Biochemist: The target is a helix-turn-helix domain-containing protein from Thomasclavelia.

Target sequence: MCLKINIAKIRYDKNISIRKLSLLSGVSKTAINDIENGKRYPNIKHLHDIAKALNIHISDLYDSPYK

Starting antibody Fv, numbered sequentially along each chain, heavy (HC) and light (LC): VH: EVKLVESGGGVVQPGGSRKLSCAASGFTFKNYVMAWVRQAPGKGPEWVTFIMFDGTIKYYADTVTGRFTISRENAKNTLHLEMSSLRSEDTAMYYCTRDLLGQSVKNLESVWGAGTTVTVSS VL: DIVLTQSPASLAVSLGQRATISCRASESVTDNGRSFLQWFQQKPGQPPRLLIHGGSNLASGVPARFSGSGSGTDFSLNIHPVEEDDFAMYFCQQNFILPDTFGGGTKLEIK

A model of the two together, with the target as the first chain:
Amino acid sequence: MCLKINIAKIRYDKNISIRKLSLLSGVSKTAINDIENGKRYPNIKHLHDIAKALNIHISDLYDSPYK
Amino acid sequence: EVKLVESGGGVVQPGGSRKLSCAASGFTFKNYVMAWVRQAPGKGPEWVTFIMFDGTIKYYADTVTGRFTISRENAKNTLHLEMSSLRSEDTAMYYCTRDLLGQSVKNLESVWGAGTTVTVSS
Amino acid sequence: DIVLTQSPASLAVSLGQRATISCRASESVTDNGRSFLQWFQQKPGQPPRLLIHGGSNLASGVPARFSGSGSGTDFSLNIHPVEEDDFAMYFCQQNFILPDTFGGGTKLEIK
């Protein structure tokens, strides 16, 4: 099992559009889109800012066998 | 029961100030995005501002930016709206709302108070 | 800002008939098949009541005679059969981008 990014799933479950998440987190819409589509891995600052905007623990944004 | 009660409305002169408050009960206040929505007589609702969970992220409609300040006291389950430089177009019923933002789509609840009226007399 | 244009502004409908209210957004409010569009009902002296969320999902406690459809920029609220309790103002609302915006409203009246 590989690293899985759960940003899209969580923001849909929380009724948050990609445009709102970008505005609330300060992470660009393009970066969020690329991360959600597997074109780019997030850095720790991306995860921190997104977790704050979603009001969740940073570790909820991803799944890994090494957590 | 989930309940929102606004207070602080009244009549104010143009250029004046007013502070609205909203007492929340029946839910874990800090877990919800809170907002102010206003409605002028005979018109549709207008979103004014919201404040995120811990109060560090806020957004304002362009029509009120620089004049209104939203805040929350999570320890007291209270939402506030400080209004300054009031204009006749700010005359409306002001609703405290529990916003849909950040709620689970399986359990969405739109909660509104009964509102408090602000009248800016010319 | 996303402008929501409702039509008609006023609609007269006989009891038992169908009422259809339209909402058009100035840009899409749909993201990967998920719509960020609500319908509210408002009676005089009361705050708005949520009827439909996400374009087509019935809110808790709302009768099944209310339904929502559409995606992208075009959405509809359908009421069938219209009952006496349904004569009110109706507003669409988008929460896709800030600021959240509401339509101008549609008044449903007895014909």

Structural biologist: Every structure and binding effect here is computed, so treat each as a plausible estimate rather than a measurement.

Biochemist: The first candidate combines HC p.Phe53His and HC p.Leu108Tyr. The original residues rest against target Asn55 and Asn15, respectively. Is predicted binding stronger or weaker?

Structural biologist: Neither; about equal, so the starting design remains the running best. HC His53 still touches target Asn55, and HC Tyr108 adds a hydrogen bond to target Asn15. That bond may merely replace one with water.

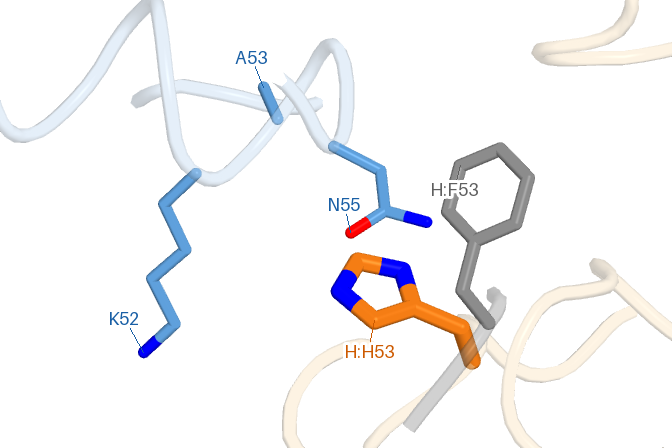
HC p.Phe53His near target Lys52, Ala53 and Asn55, with the old side chain gray, the new one orange and target residues blue. Only one of the repeated predictions is pictured each time, with dashes for its possible hydrogen bonds; the text goes by what most predictions agree on, which may be fewer bonds.

Biochemist: HC Ile57 only grazes target Leu24. Would HC p.Ile57Val lose grip?

Structural biologist: No, its predicted grip stays the same, and the mutation is not kept. Valine grazes the same leucine, suggesting that isoleucine's extra carbon contributes little.

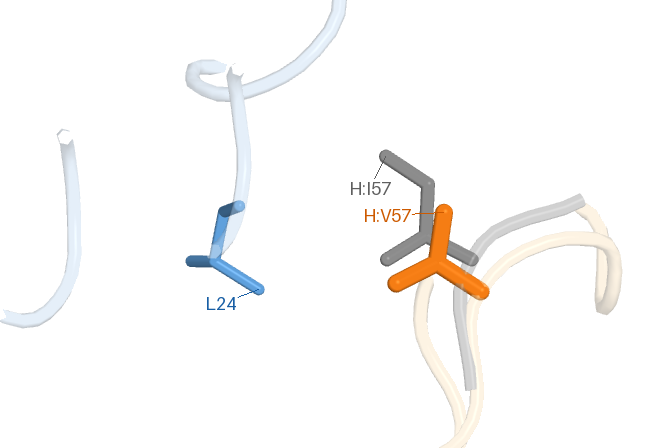
HC p.Ile57Val beside target Leu24.

Biochemist: Any binding penalty from making that lightly touching residue polar, with HC p.Ile57Gln?

Structural biologist: None; it's a predicted bonus, and this becomes the running best. HC Gln57 hydrogen-bonds to the backbone of target Leu24, which neither an isoleucine nor a valine side chain can do. HC Leu101 also reaches that leucine. These gains apparently outweigh lost contacts from HC Phe50, LC Glu27 and LC Asn32.

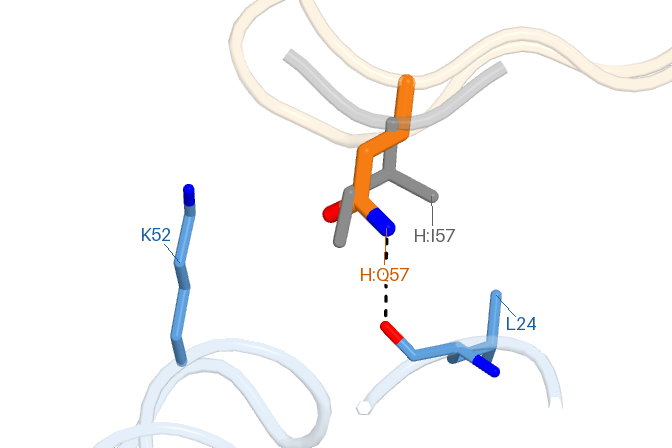
HC p.Ile57Gln with target Leu24 and Lys52.

Biochemist: HC Tyr59 lies against target Leu23 and Leu24. Stronger or weaker with HC p.Tyr59Val?

Structural biologist: Weaker, in the prediction. Valine makes no lasting target contact. Although hydrophobic, it is probably too short to cover the two helical leucines as the aromatic ring does.

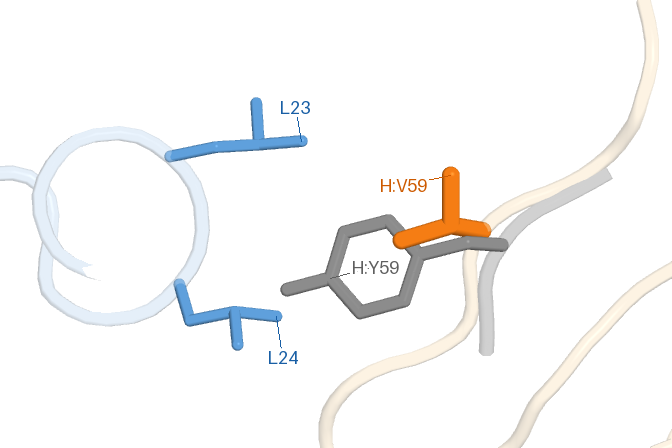
HC p.Tyr59Val with target Leu23 and Leu24.

Biochemist: HC Gly102 hydrogen-bonds to target Lys14, backbone to backbone, while HC Ser104 brushes target Asp13. Would HC p.Gly102Ala with HC p.Ser104Arg loosen the grip?

Structural biologist: No, the modelled grip holds steady, and the running best stands. Alanine preserves the backbone bond, so a methyl group seems to fit. Arginine only skims target Asp13 and Lys14, forming no salt bridge despite the nearby acid.

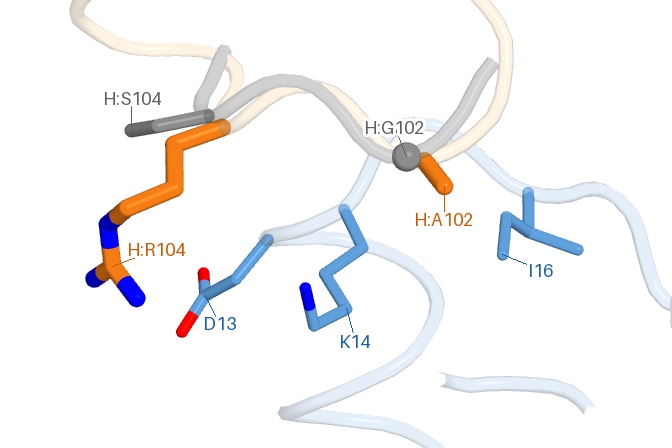
HC p.Gly102Ala and HC p.Ser104Arg with target Asp13, Lys14 and Ile16.

Biochemist: LC Phe96 leans on target Ser17 and Arg19, and its backbone hydrogen-bonds to that serine. Any penalty from LC p.Phe96Leu?

Structural biologist: Yes, a predicted penalty. Leucine keeps both serine interactions but misses target Arg19, and LC Asp31 lets go of target Tyr12. The cost could come from losing the ring against arginine, from the shift in the neighboring light-chain loop, or both.

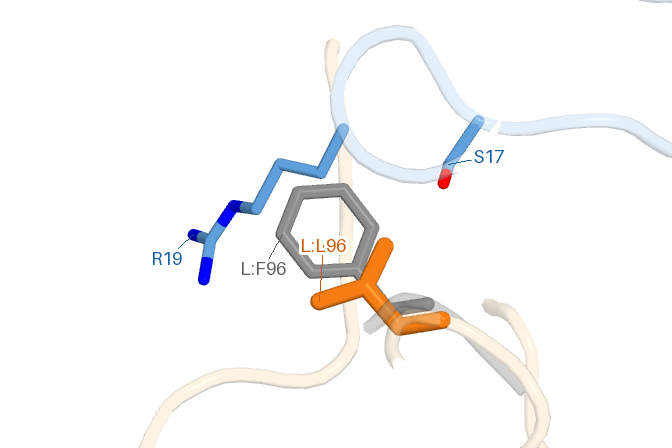
LC p.Phe96Leu with target Ser17 and Arg19.

Biochemist: Now HC p.Leu101Phe comes with LC p.Phe96Met. HC Leu101 touches target Ile16 and Leu24, and LC Phe96 has those serine and arginine contacts. Which word fits, stronger or weaker?

Structural biologist: Stronger, by a large predicted margin, and both mutations join the running best. HC Phe101 spans target Ile16, Lys20 and Leu24, while HC Phe50, Met52 and Phe53 gain contacts with target Leu24, Ala53 and Leu54, respectively. LC Met96 keeps only its backbone bond, HC Gly102 loses its pairing with the target backbone, and LC Asp31 loses bonds to target Arg11 and Tyr12. The new ring plausibly fills a hydrophobic patch better, though this candidate cannot separate the two mutations.

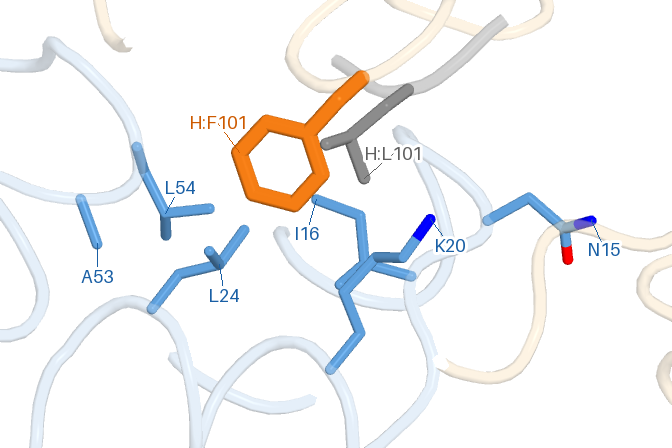
HC p.Leu101Phe among target Ile16, Lys20, Leu24, Ala53 and Leu54.

Biochemist: HC Gln57 bonds to the backbone of target Leu24, and the backbone of LC Met96 to target Ser17. Would HC p.Gln57Tyr plus LC p.Met96Leu lose grip?

Structural biologist: Yes, the grip is expected to loosen. Tyrosine rests on target Leu24 without the hydrogen bond, and HC Tyr59 loses touch with that leucine. LC Leu96 keeps its bond and nestles against the serine. The missing glutamine bond may matter, but LC Leu96 is also unfavorable in the earlier candidate, so either mutation could be responsible.

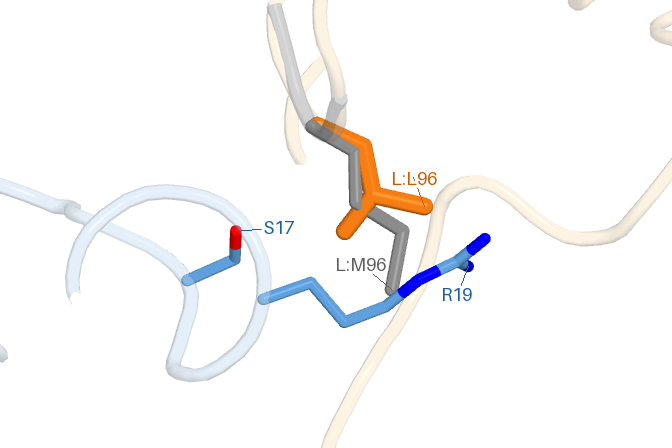
LC p.Met96Leu with target Ser17 and Arg19.

Biochemist: Any penalty from HC p.Phe101Val alone, removing the ring that spans target Ile16, Lys20 and Leu24?

Structural biologist: Yes, a computed penalty. Valine retains target Ile16 and Lys20 but falls short of Leu24, and HC Phe53 parts from target Leu54. Some polar bonds return elsewhere without making up the difference. This supports the idea that the ring's reach across the patch matters.

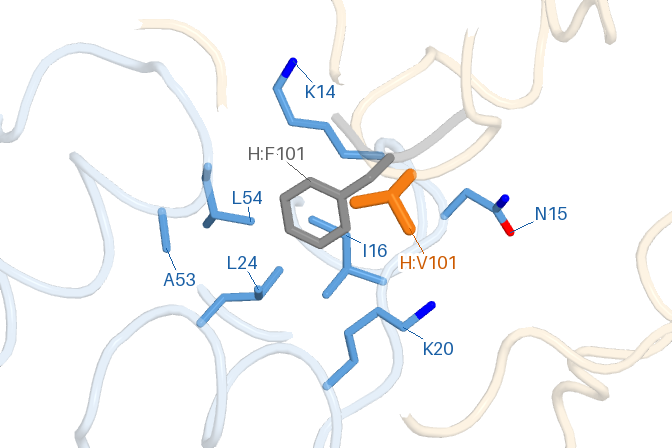
HC p.Phe101Val among target Ile16, Lys20, Leu24 and Leu54.

Biochemist: In the current running best, LC Glu27 forms a salt bridge with target Arg19. Is binding stronger or weaker with LC p.Glu27Leu?

Structural biologist: Neither; it is predicted to be about equal, so glutamate stays. Leucine finds no stable partner on the target. The bridge may be worth little overall, as often happens when charged groups must shed water to pair.

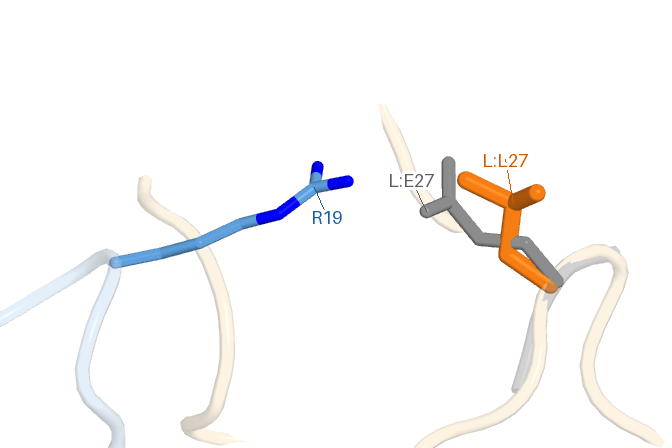
LC p.Glu27Leu with target Arg19.

Biochemist: The backbone of HC Gly102 bonds to target Lys14. HC Val105 lies along target Asp13, Lys14 and Asn15, pairing backbones with the aspartate. Would HC p.Gly102Gln with HC p.Val105Arg lose grip?

Structural biologist: Yes, the modelled grip loosens. Glutamine hydrogen-bonds to target Lys14 and the backbone of target Leu54, but arginine hardly touches the target and loses the backbone pairing. HC Phe101 also shifts off target Lys20. The new bonds probably cannot repay the disturbed fit, though neither mutation is isolated here.

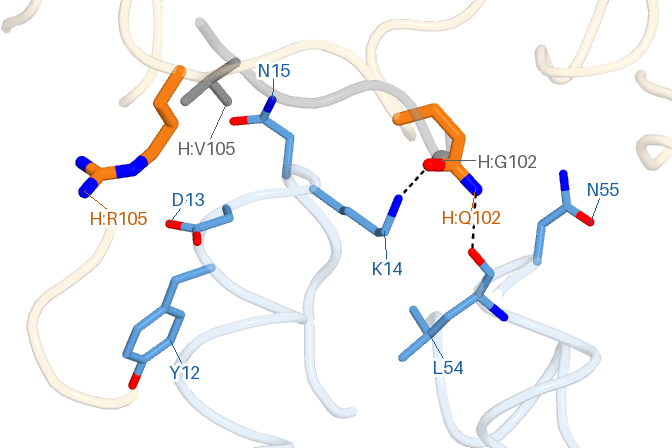
HC p.Val105Arg and HC p.Gly102Gln with target Asp13, Lys14, Asn15 and Leu54.

Biochemist: HC Phe101 covers target Ile16, Lys20 and Leu24, and LC Arg34 rests on target Tyr12. Any penalty from HC p.Phe101Met with LC p.Arg34Tyr?

Structural biologist: Yes, a large predicted one. Methionine holds only target Ile16, and HC Met52 and Phe53 lose target Ala53 and Leu54. LC Tyr34 keeps the old contact and adds a hydrogen bond to target Asn15. A flexible chain may be a poor substitute for the flat ring, although the light-chain mutation could share the blame.

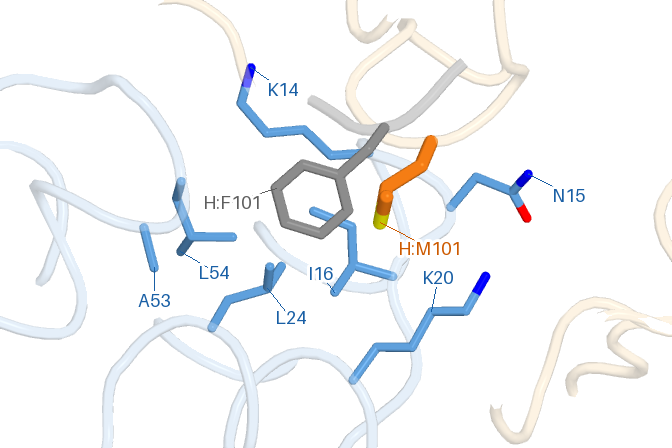
HC p.Phe101Met among target Ile16, Lys20, Leu24, Ala53 and Leu54.

Biochemist: Take HC p.Gly102Gln by itself, replacing the glycine whose backbone bonds to target Lys14. Stronger or weaker?

Structural biologist: Far weaker, as modelled. Glutamine pairs backbones with target Lys14, touches target Ile16 and bonds to the backbone of target Ala53. However, HC Phe50, Met52 and Phe53 lose their respective contacts with target Leu24, Ala53 and Leu54. The added bulk seems to win local contacts by prying away the neighboring hydrophobic ones.

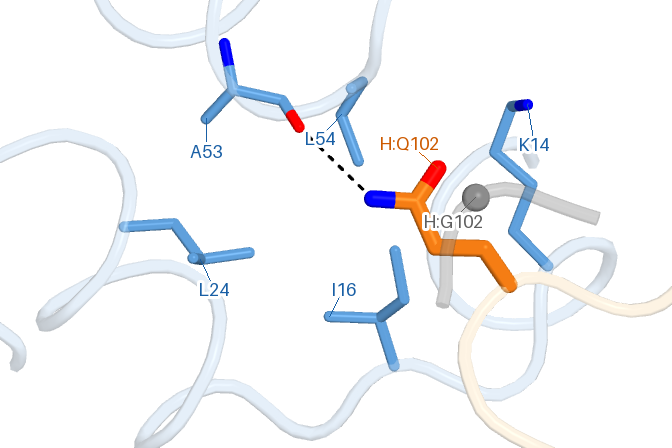
HC p.Gly102Gln with target Lys14, Ile16, Ala53 and Leu54.

Biochemist: HC p.Phe101Leu replaces the ring over target Ile16, Lys20 and Leu24, while LC p.Asn32His replaces a hydrogen-bond partner of target Tyr12. Would that pair lose grip?

Structural biologist: Yes, the predicted grip loosens sharply. Leucine touches the same residues as the ring, yet the heavy-chain contacts with target Ala53 and Leu54 disappear again. Histidine loses the tyrosine bond and just brushes target Ile18. Both mutations may contribute; touching the same residues need not mean filling the space equally well.

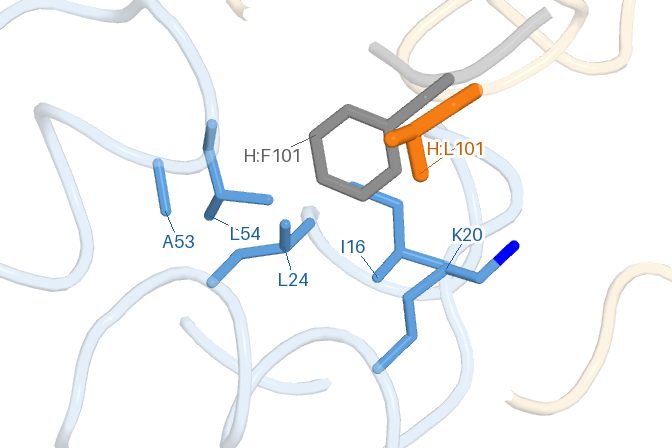
HC p.Phe101Leu among target Ile16, Lys20, Leu24, Ala53 and Leu54.

Biochemist: LC Leu98 sits against target Lys20 and Leu23. Any binding penalty from LC p.Leu98Trp?

Structural biologist: Yes, a penalty is predicted. Tryptophan keeps target Leu23 but loses the lysine, and the backbone of LC Ser35 releases target Asn15. The broad, rigid ring probably fits this helix face less well than leucine does.

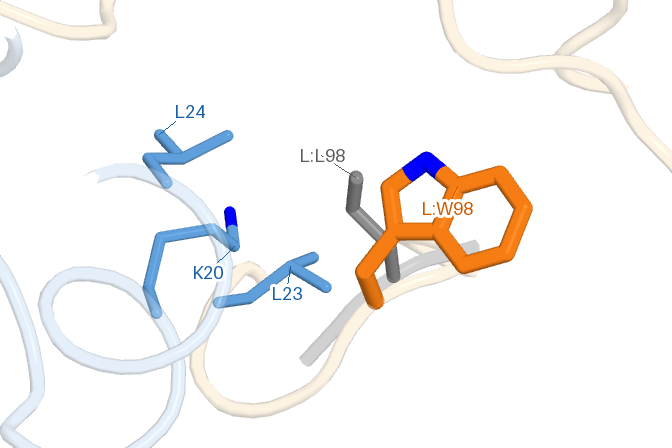
LC p.Leu98Trp with target Lys20, Leu23 and Leu24.

Biochemist: HC Gln57 bonds to the backbone of target Leu24, and HC Gly102 to target Lys14. Stronger or weaker with HC p.Gln57Leu plus HC p.Gly102Leu?

Structural biologist: Much weaker, by prediction. HC Leu57 has no persistent target contact. HC Leu102 pairs backbones with target Lys14 and presses on it and target Leu54, but HC Phe50, Met52 and Phe53 suffer the same losses as with HC Gln102. Crowding and the missing hydrogen bond plausibly both count, in unknown shares.

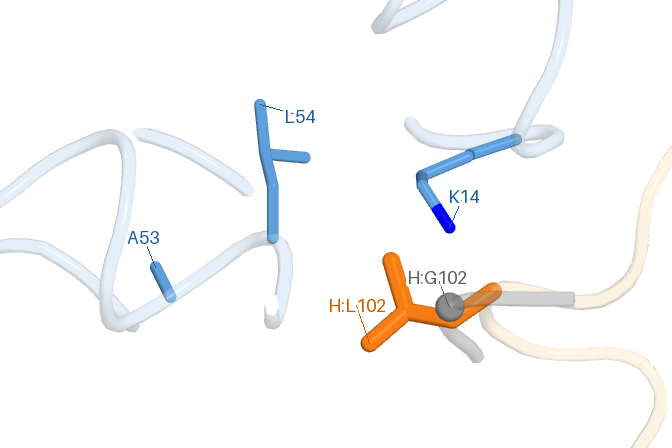
HC p.Gly102Leu with target Lys14, Ala53 and Leu54.

Biochemist: At that same glycine, bonded to target Lys14, would HC p.Gly102Trp alone lose grip?

Structural biologist: Yes, its computed grip loosens greatly. Tryptophan pairs backbones with the lysine, touches target Ile16 and Leu54, and bonds to the latter's backbone. Meanwhile HC Met52, Phe53 and Val105 lose target Ala53, Leu54 and Lys14, respectively. Once more, a large side chain here appears to displace its neighbors.

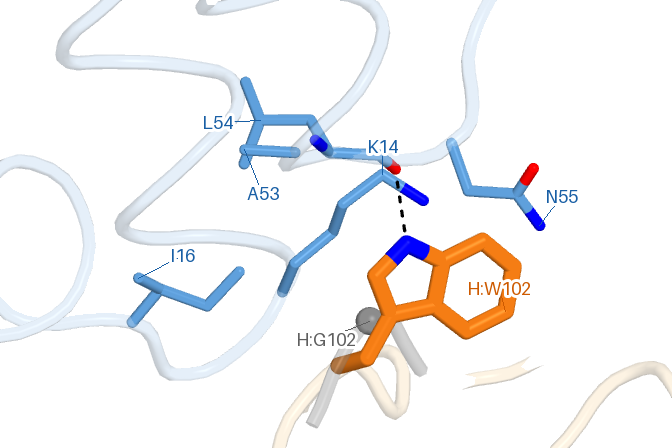
HC p.Gly102Trp with target Lys14, Ile16, Ala53 and Leu54.

Biochemist: LC Ser35 hydrogen-bonds through its backbone to target Asn15. Any penalty from LC p.Ser35Asn?

Structural biologist: None predicted, and no bonus either, so serine stays. Asparagine makes the same bond, presumably because a backbone interaction depends little on this side-chain swap.

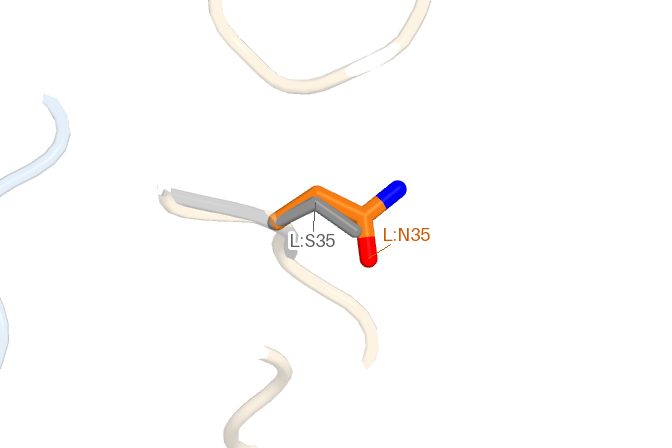
LC p.Ser35Asn, with no target residue close enough to be drawn.

Biochemist: Which design is best overall?

Structural biologist: The one carrying HC p.Ile57Gln, HC p.Leu101Phe and LC p.Phe96Met. It is predicted to bind far better than the starting design, and its interface is modelled with confidence.

Final sequence: VH: EVKLVESGGGVVQPGGSRKLSCAASGFTFKNYVMAWVRQAPGKGPEWVTFIMFDGTQKYYADTVTGRFTISRENAKNTLHLEMSSLRSEDTAMYYCTRDLFGQSVKNLESVWGAGTTVTVSS VL: DIVLTQSPASLAVSLGQRATISCRASESVTDNGRSFLQWFQQKPGQPPRLLIHGGSNLASGVPARFSGSGSGTDFSLNIHPVEEDDFAMYFCQQNMILPDTFGGGTKLEIK

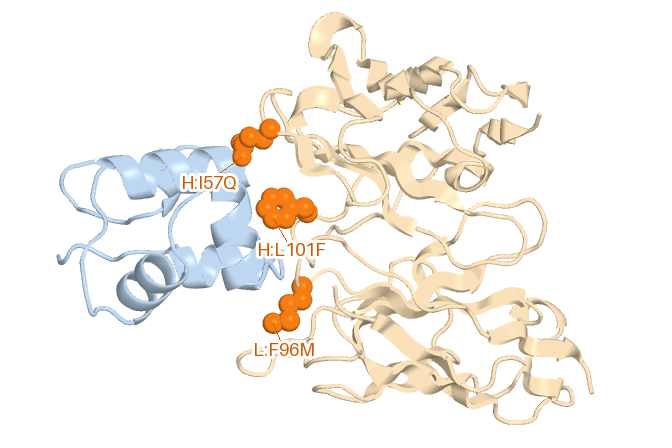
The whole final complex, with the target pale blue, the binder pale orange and side chains that differ from the start as orange spheres.

Biochemist: So what does this target want from a binder?

Structural biologist: The predictions favor close hydrophobic coverage of target Ile16, Leu23, Leu24, Ala53 and Leu54. HC Phe101 appears central, with HC Phe50, Met52 and Phe53 completing the cover. An aromatic ring does better than valine at HC position 59, while leucine does better than tryptophan at LC position 98, so size has to match the site.

Among polar contacts, they favor glutamine at HC position 57, whose amide reaches the target backbone. HC Val105, paired with the backbone of target Asp13, also looks worth keeping, though it is never changed alone. LC Met96 belongs to the best design, but its own contribution is unresolved, and leucine there fares poorly. The salt bridge from LC Glu27 seems dispensable.

Above all, the predictions argue against replacing the ring at HC position 101 with an aliphatic chain, and against bulk at HC position 102. Glycine suits that spot, and alanine is tolerated, at least beside HC Leu101. Larger residues there make new contacts, but consistently at the expense of the hydrophobic packing around them.